The target was a STAS/SEC14 domain-containing protein from Bosea.

Target sequence: MQVVDDRAWPLVRLTVPKVIADDEADAVIAALEAVIARGSRFALIFDGPERPEASPRFDRLYREWSRRRRGDLGRLVLGAVRIERDETRRRAMLGTMLDAALAAIMPYPFKVVGSEAEAQQMAEAWLEAGP

Starting nanobody sequence: EVQLVESGGGLVQAGGSLRLSCAASGFTVSEFHMGWYRQAPGKQRVVVASIATDGRTNYANSVKGRFTISRDNAKNTVYLQMNSLKPEDTAVYYCARLMEILGNAFYSWGQGTQVTVSS

Here is the predicted structure of the unmutated complex.
């Protein structure tokens, strides 16, 4: 399972599978940790299902990891864009889940777009704005 | 195991008040964005009020000034005080915990509690 693709650094792609099993959890967390451990700023593109079936072990490990790394996530992630190709699901995400109150749970700027091209344009804009 | 149990719903006359409670177990309410949502018959479930980890609150325009969300960390409970109730507030009210995993927002829902406001 390949969740993290950082070969186009500083553009990092997260491709979330529909299922993350217990025996895959530690490896996924380790891949996320390795990205942060580089210590340099980057942009994220998220692709995958709105509701992946993550195991109880993954949920626990991710929550603990993200809490521990919240400061680093806010400092190193210039922005994250999720691709949601289904117009109905994208509108639902924009209308009910991406209001100002929801922004408080994301440690970095977050956008939802409908295509790969839009996602790349957004991520490149964040990278060009820099520090 | 994450559980959210709503209580405090019922039948009330217009102009009345109710206080909804959401008892949480399996997590600490102050560590998550928490919210109250409602679903009227034939309608979509919509946000009513929310409280962030830092205590900031947000309200739907239709309830501002009438409803207040709060939490009691010692009891691990979130509340919705509903004043000046109107027939259009009639709905099933749901407590929710919101979290983010890999760029996806996830809700954990309670079973809901019915609020019926008679004219």
């Amino acid at each position: 399972m390949q969740v993290v693709d950082d070969r186009a650094w500083p553009l990092v792609r997260l491709t979330v599978p529909k299922v993350i099993a217990d025996d895959e959890a530690d490896a996924v967390i380790a891949a996320l940790e390795a990205v942060i451990a580089r210590g340099s700023r980057f942009a994220l593109i998220f692709d995958g299902p709105e509701r992946p079936e993550a195991s109880p072990r993954f949920d626990r490990l991710y929550r603990e990891w993200s809490r521990r790394r919240r400061g680093d996530l806010g400092r190193l992630v210039l922005g994250a864009v999720r691709i949601e190709r289904d117009e109905t699901r994208r509108r639902a995400m924009l209308g009910t889940m991406l209001d100002a109150a929801l922004a408080a749970i994301m440690p970095y700027p977050f956008k939802v777009v409908g295509s790969e091209a839009e996602a790349q344009q957004m991520a490149e804009a964040w990278l060009e704005a820099g520090p | 195991e994450v559980q959210l149990v709503e209580s405090g719903g019922g039948l009330v006359q217009a102009g009345g008040s109710l206080r909804l409670s959401c008892a949480a177990s399996g997590f600490t309410v102050s560590e998550f964005h928490m919210g109250w949502y409602r679903q009227a018959p034939g309608k979509q479930r919509v946000v009513v009020a929310s409280i962030a980890t830092d205590g900031r609150t947000n309200y739907a325009n239709s309830v501002k000034g009438r409803f207040t969300i709060s939490r009691d960390n010692a009891k691990n409970t979130v509340y919705l005080q509903m004043n000046s109730l109107k027939p259009e507030d009639t709905a099933v009210y749901y407590c929710a915990r919101l979290m983010e995993i890999l760029g996806n927002a996830f809700y954990s829902w309670g079973q809901g509690t019915q609020v019926t406001v008679s004219s």

Every structure here was computed, and every effect came from comparing predicted interfaces, with nothing measured in a lab.

The first trial made the change Leu98Asp in the binder's CDR3 loop (numbering is sequential along each chain), and computed binding went down relative to the starting design, which remained the reference. The leucine had rested against the target's Ile105, whereas the aspartate variant could not be placed on the target with confidence. A short, charged side chain was probably costly to shield from water beside that hydrophobic helix residue.

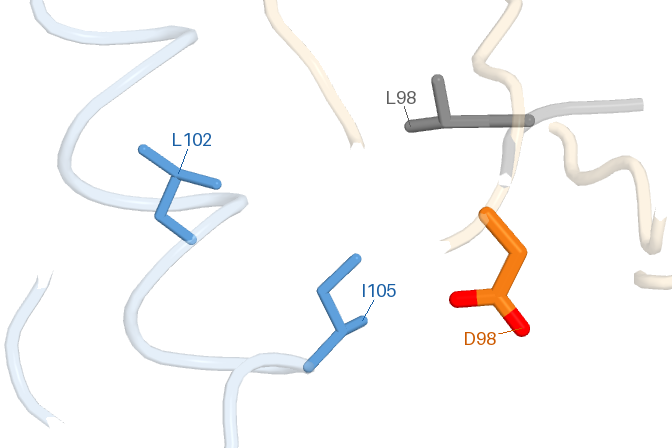
Leu98Asp, with the old side chain in gray, the new one in orange and the target's Leu102 and Ile105 in blue. Throughout, dashed lines are the polar contacts of just the one model drawn; the description keeps to bonds found in a majority of the models.

With Phe106Glu, further along CDR3, computed binding went up sharply. The phenylalanine had lain against Arg51 and Pro52 in a target loop, and the glutamate kept only the contact with Arg51. A negative side chain plausibly suited that positive neighbour better than an aromatic ring did. Elsewhere, the binder's Val47 gained contact with target Met97, and its Glu100 settled against target Tyr62 and Leu102. This variant became the reference.

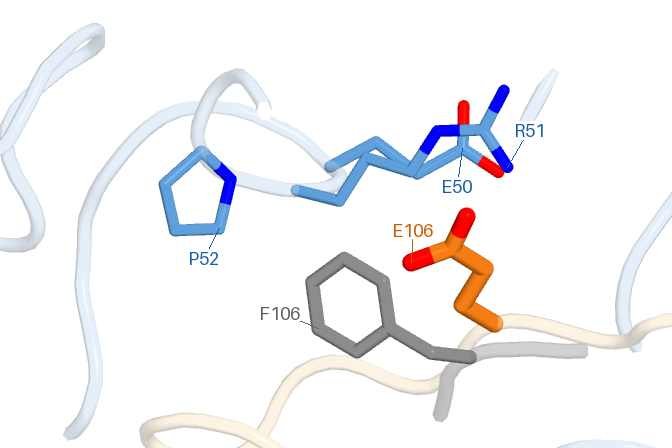
Phe106Glu beside the target's Glu50, Arg51 and Pro52.

Asn104Tyr, also in CDR3, left computed binding about level and was not kept. The asparagine had touched target Arg51 and hydrogen-bonded to Arg82. The tyrosine spread across the target's Val16, Glu50, Arg51, Pro52 and Arg82 and hydrogen-bonded to the backbone of Gly48. The backbone of binder Gly103 also gained a bond to target Arg82, while binder Ile101 lost target Phe58. A wider footprint did not add up to a better design.

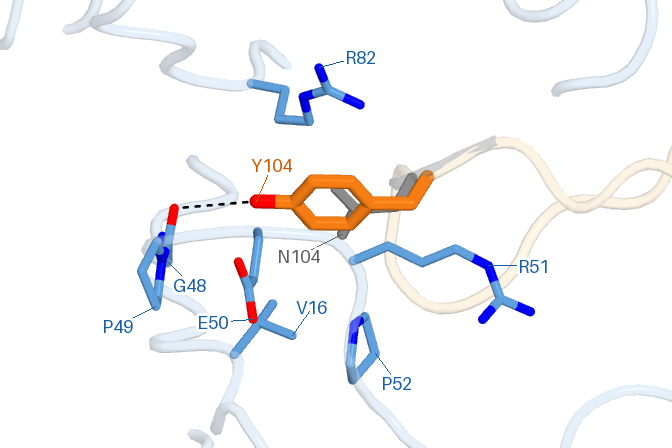
Asn104Tyr with target residues Val16, Gly48, Glu50, Arg51, Pro52 and Arg82.

Next door, Gly103Phe brought computed binding down. The glycine had only grazed the target's Phe46, Tyr62, Arg82, Leu102 and Phe110. The phenylalanine instead reached target Leu14, Leu44 and Tyr108, and the binder shifted. New hydrogen bonds formed, including one from binder Tyr37 to target Asp99, but other contacts disappeared, such as that of binder Leu102 with target Leu32. Making room for the ring may have cost more than it returned.

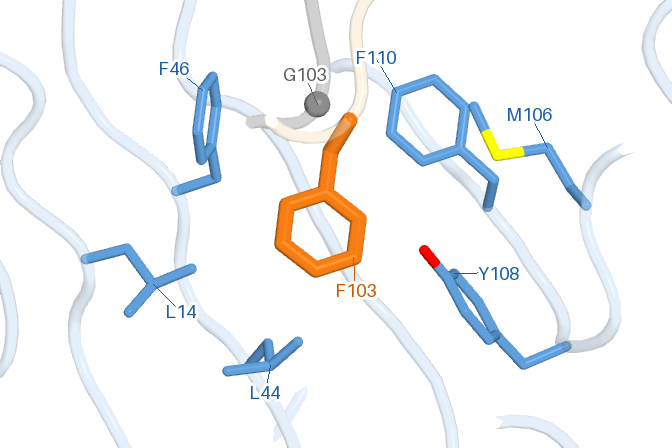
Gly103Phe among the target's Leu14, Leu44, Phe46, Tyr108 and Phe110.

The Asn104Asp trial produced no real movement in computed binding, so the reference stood. Where the asparagine had offered target Arg82 a hydrogen bond, the aspartate formed salt bridges with Arg82 and Arg89. It also lay against the target's Glu50 and Arg51 and bonded to the latter's backbone. The charge pairing looked attractive, but the cost of stripping water from a carboxylate near the acidic Glu50 may have cancelled it.

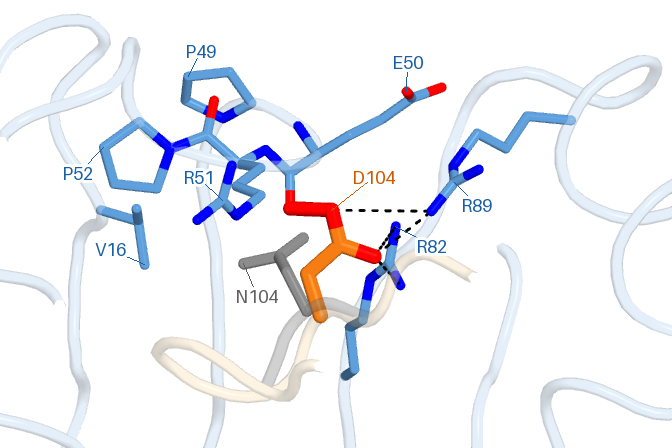
Asn104Asp near the target's Glu50, Arg51, Arg82 and Arg89.

Computed binding fell steeply with Gly103Gln. In place of the glycine's light contacts there was no reliable bound arrangement to inspect, so the cause could only be inferred. A long polar side chain may have been hard to accommodate near Phe46 and Phe110 on the target's strands, where its amide would have needed both room and hydrogen-bond partners.

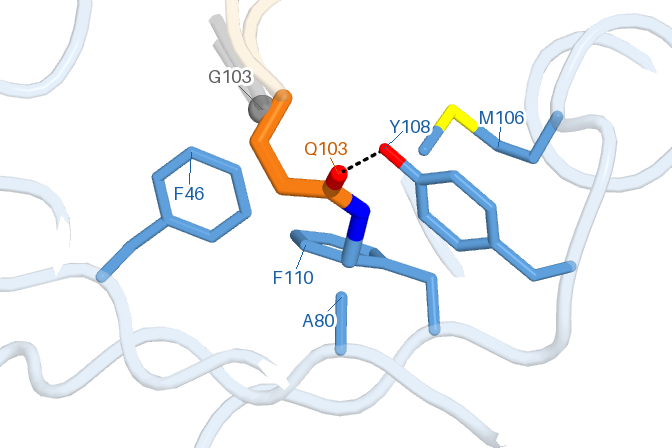
Gly103Gln with the target's Phe46, Ala80, Met106, Tyr108 and Phe110.

Ala105Lys, another CDR3 change, lowered computed binding. The alanine had nestled against the target's Leu98 and Leu102, and the lysine held on to only the latter. Nearby, binder Ile101 lost target Phe58, and binder Leu102 lost target Leu32. A small nonpolar group seemed the better match for these leucines, and the long, charged replacement may have disturbed the rest of the loop.

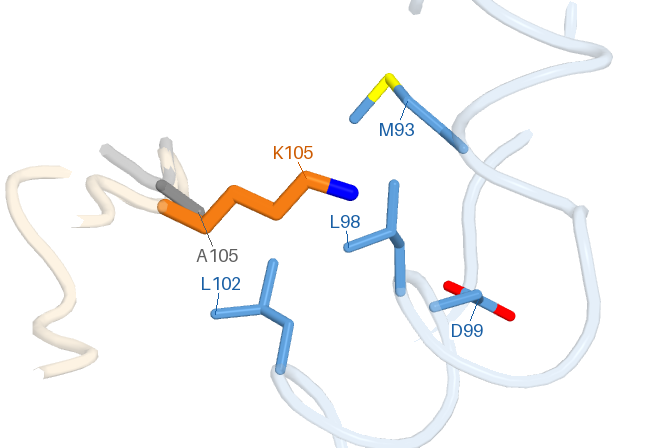
Ala105Lys next to target residues Met93, Leu98, Asp99 and Leu102.

When the binder's CDR3 received Leu102Lys, computed binding went down a long way. This leucine had sat among the target's Val16, Leu32, Phe58 and Tyr62, with its backbone hydrogen-bonded to Tyr62. With lysine, the prediction found no convincing way to seat the binder. The likely reason was that a charged amine gives up its water reluctantly, and such a hydrophobic pocket offered little in exchange.

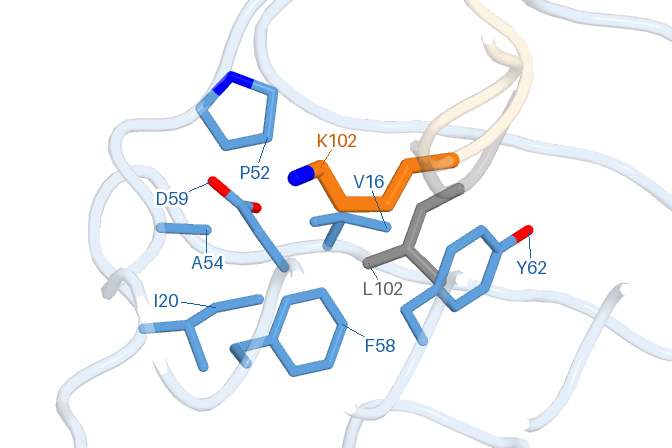
The binder's Leu102Lys change with target Val16, Pro52, Phe58, Asp59 and Tyr62.

Leu98Gln held computed binding roughly steady and was not carried forward. The binder's leucine had touched target Ala101 and Ile105, and the glutamine retained Ile105. Other contacts were traded: binder Asp54 gained a salt bridge to target Arg70, for example, while binder Ala105 lost the target's Leu98 and Leu102. Set beside the earlier aspartate, this suggested that a longer, neutral polar side chain could stand in for leucine where a short acid could not.

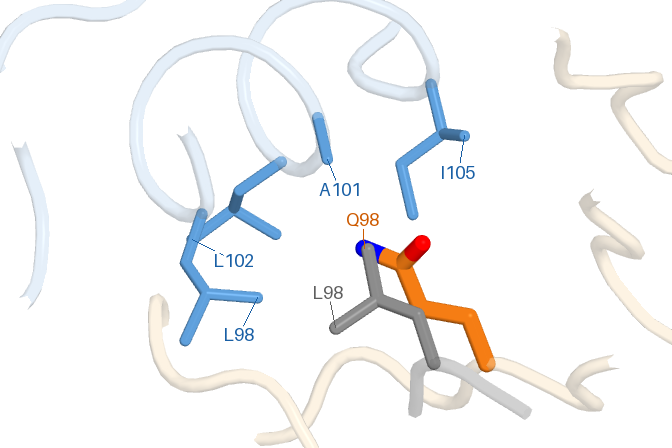
The binder's Leu98Gln change beside the target's Leu98, Ala101, Leu102 and Ile105.

Gly103Tyr sent computed binding far down. The glycine's glancing contacts gave way to a complex too uncertain to interpret. As with phenylalanine, a large ring may have crowded the site, and the hydroxyl would have added a polar group to satisfy, though no contacts were available to confirm either idea.

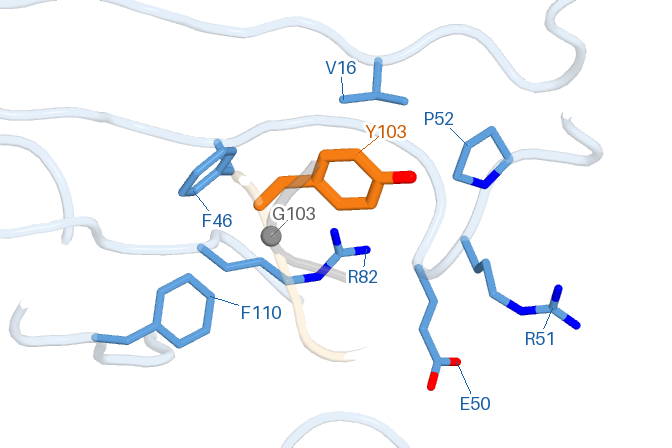
Gly103Tyr with the target's Val16, Phe46, Arg51, Arg82 and Phe110.

After Asn104Ile, computed binding was essentially unchanged, and the reference kept its asparagine. The isoleucine gave up the hydrogen bond to target Arg82 and leaned on Val16, Glu50, Arg51 and Arg82, while the binder's Ile101 and Leu102 lost target Phe58 and Leu32, respectively. Aromatic, acidic and aliphatic replacements had now all fared alike, which marked binder position 104 as tolerant.

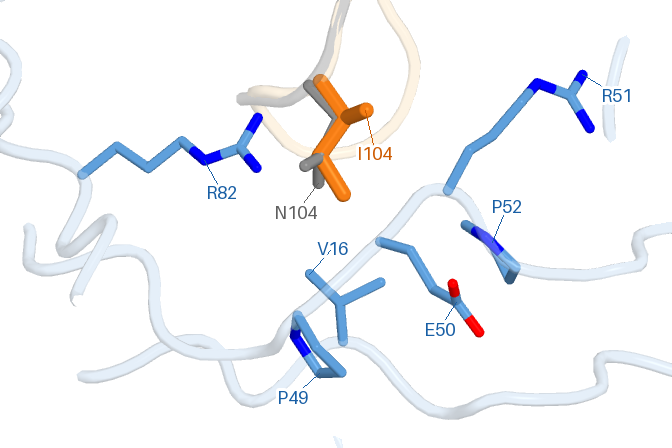
Asn104Ile alongside target residues Val16, Glu50, Arg51 and Arg82.

The Gly103Asn trial left computed binding about where it had been, and the glycine stayed. Going beyond the glycine's faint contacts, the asparagine fitted against target Phe46, Tyr108 and Phe110 and hydrogen-bonded to Tyr108. Some packing was lost elsewhere, including that between binder Leu102 and target Leu32. Glycine was therefore not essential, and the site appeared to have room for a compact side chain but not for the larger ones tried.

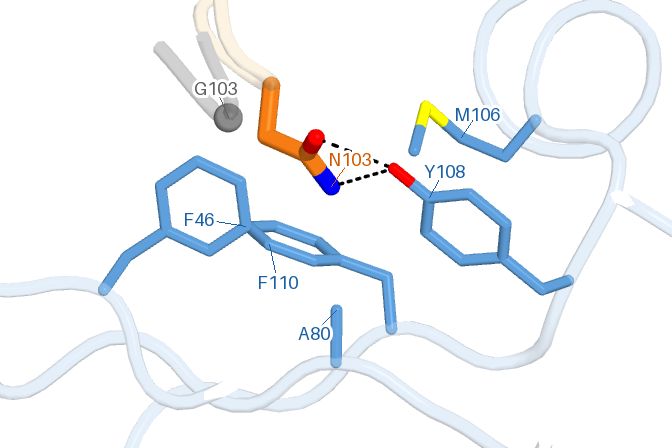
Gly103Asn among the target's Phe46, Met106, Tyr108 and Phe110.

Tyr107Arg, toward the end of CDR3, raised computed binding. The tyrosine had rested on target Leu98, whereas the arginine formed a salt bridge with Asp99 in a target loop and lay against target Leu102. The binder shifted, so that its framework residue Tyr37 hydrogen-bonded to the same Asp99 and its Val47 moved from target Met97 to Ala101. The pairing around Asp99 probably outweighed the losses, which included binder Ile101's contact with target Phe58. The new reference carried both Phe106Glu and Tyr107Arg.

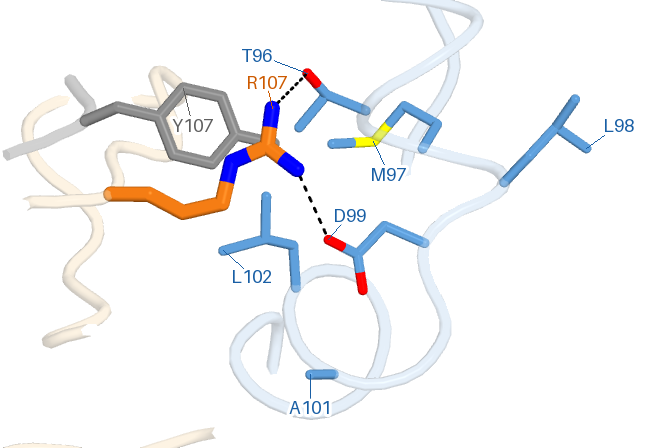
Tyr107Arg with the target's Met97, Leu98, Asp99, Ala101 and Leu102.

In CDR1, the change His33Trp moved computed binding up. The histidine had touched only the target's Ile105, and the tryptophan covered both Ala104 and Ile105, with no contacts gained or lost elsewhere. Its broader, more hydrophobic ring likely made a better cover for this nonpolar stretch of helix. The change joined the other two in the reference.

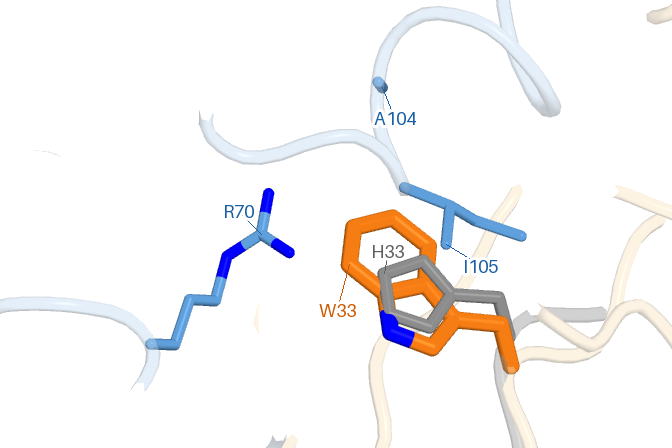
His33Trp beside the target's Arg70, Ala104 and Ile105.

Back in CDR3, Ile101Trp caused a large drop in computed binding. The isoleucine had contacted target Arg51, Asp59 and Tyr62, and the tryptophan kept these while adding Pro52, Ala54 and Phe58. Among the smaller rearrangements, binder Glu100 lost its contact with target Ile105. The contacts did not explain so large a fall, although strain from fitting a bulky ring was one possibility.

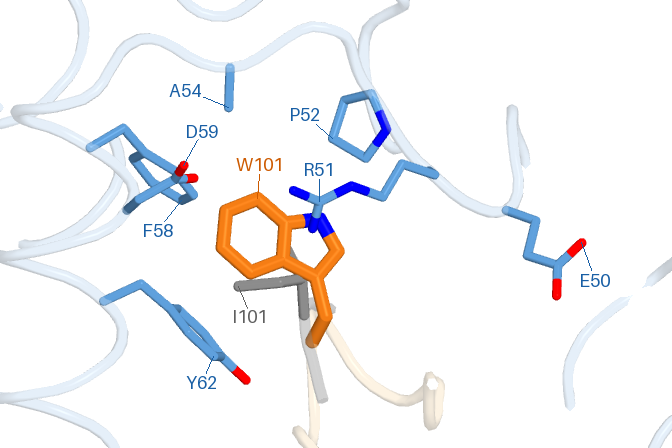
Ile101Trp with target residues Arg51, Pro52, Ala54, Phe58, Asp59 and Tyr62.

With the neighbouring change Glu100Met, computed binding went down heavily. The glutamate had hydrogen-bonded to target Tyr62 while lying against that residue, Ile105 and Met106. The methionine touched target Leu102, Met106 and Phe110 but no longer engaged Tyr62. Binder Ile101 also lost target Asp59, and binder Arg107 lost target Leu102. The hydrogen bond had probably helped position the loop in a way that hydrophobic contact could not replace.

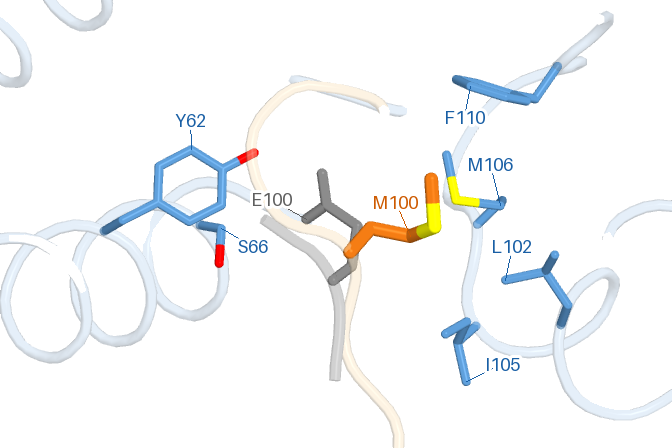
Glu100Met among the target's Tyr62, Leu102, Ile105, Met106 and Phe110.

Leu98Ile in the binder drove computed binding far below that of the reference. The leucine had been in contact with target Leu102 and Ile105, but the isoleucine found no lasting partner. Binder Glu31 lost its salt bridge to target Arg63, and binder Tyr37 let go of target Asp99, losses that new contacts elsewhere evidently did not offset. Isoleucine branches closer to the backbone than leucine does, so shape may have mattered more than hydrophobicity, consistent with the unbranched glutamine being tolerated in an earlier reference.

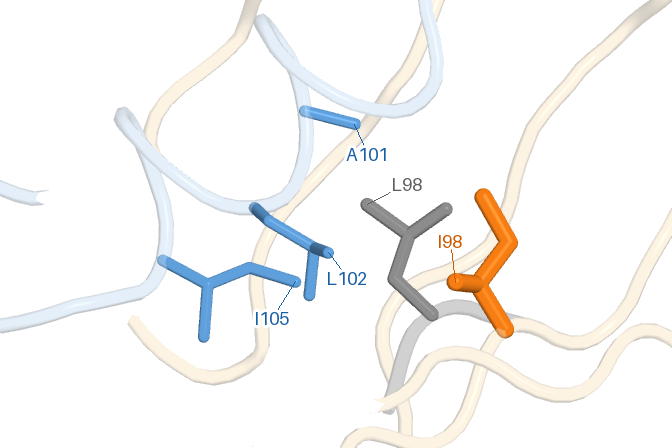
The binder's Leu98Ile change near target Ala101, Leu102 and Ile105.

Computed binding declined with Ile101Lys. The lysine formed a salt bridge with target Asp59 and touched Pro52, Ala54 and Phe58, but it gave up the isoleucine's contacts with target Arg51 and Tyr62. Together with the tryptophan result, this suggested that a medium-sized hydrophobic side chain suited the position better than either extra bulk or a charge pair.

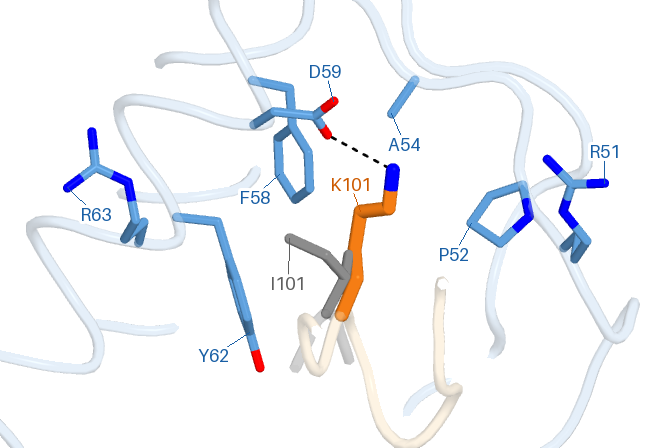
Ile101Lys with the target's Arg51, Pro52, Ala54, Phe58, Asp59 and Tyr62.

The best design overall combined His33Trp, Phe106Glu and Tyr107Arg. Its computed binding was far above that of the starting design, and its interface was predicted with moderate confidence.

Final nanobody sequence: EVQLVESGGGLVQAGGSLRLSCAASGFTVSEFWMGWYRQAPGKQRVVVASIATDGRTNYANSVKGRFTISRDNAKNTVYLQMNSLKPEDTAVYYCARLMEILGNAERSWGQGTQVTVSS

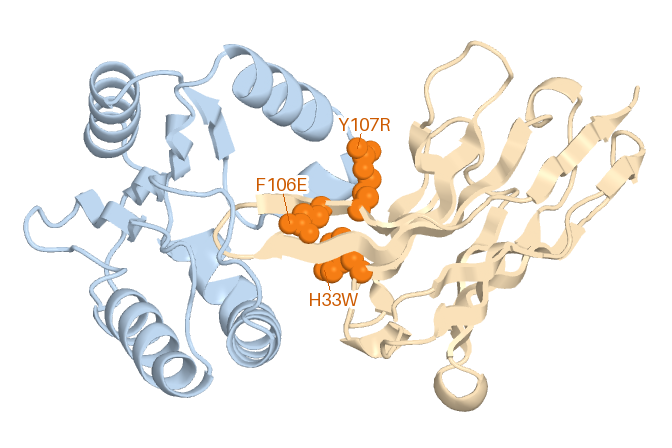
The whole final complex, with the target in pale blue, the binder in pale orange and the side chains changed by His33Trp, Phe106Glu and Tyr107Arg as orange spheres.

The predictions favored a binder whose CDR3 gripped the region around the target's Tyr62, using Glu100 for a hydrogen bond and Ile101 and Leu102 for hydrophobic packing. Around that core they favored complementary charges: in the final complex, binder Glu106 formed a salt bridge with target Arg51, and binder Arg107 formed one with target Asp99, supported by the framework's Tyr37. Along the nonpolar target surface that included Leu102, Ala104 and Ile105, they favored a broad aromatic ring at binder position 33, a small alanine at 105 and leucine at 98, where glutamine was also tolerated.

The changes to avoid, by the same predictions, were lysine at binder positions 101, 102 or 105, tryptophan at 101, methionine at 100, and aspartate or isoleucine at 98. Position 103 did best when small, as glycine or asparagine, while 104 accepted varied chemistry without benefit. Extra contacts alone were a poor guide, and computed binding rose where a side chain appeared to match both the space available and the charge or hydrophobicity of the target surface facing it.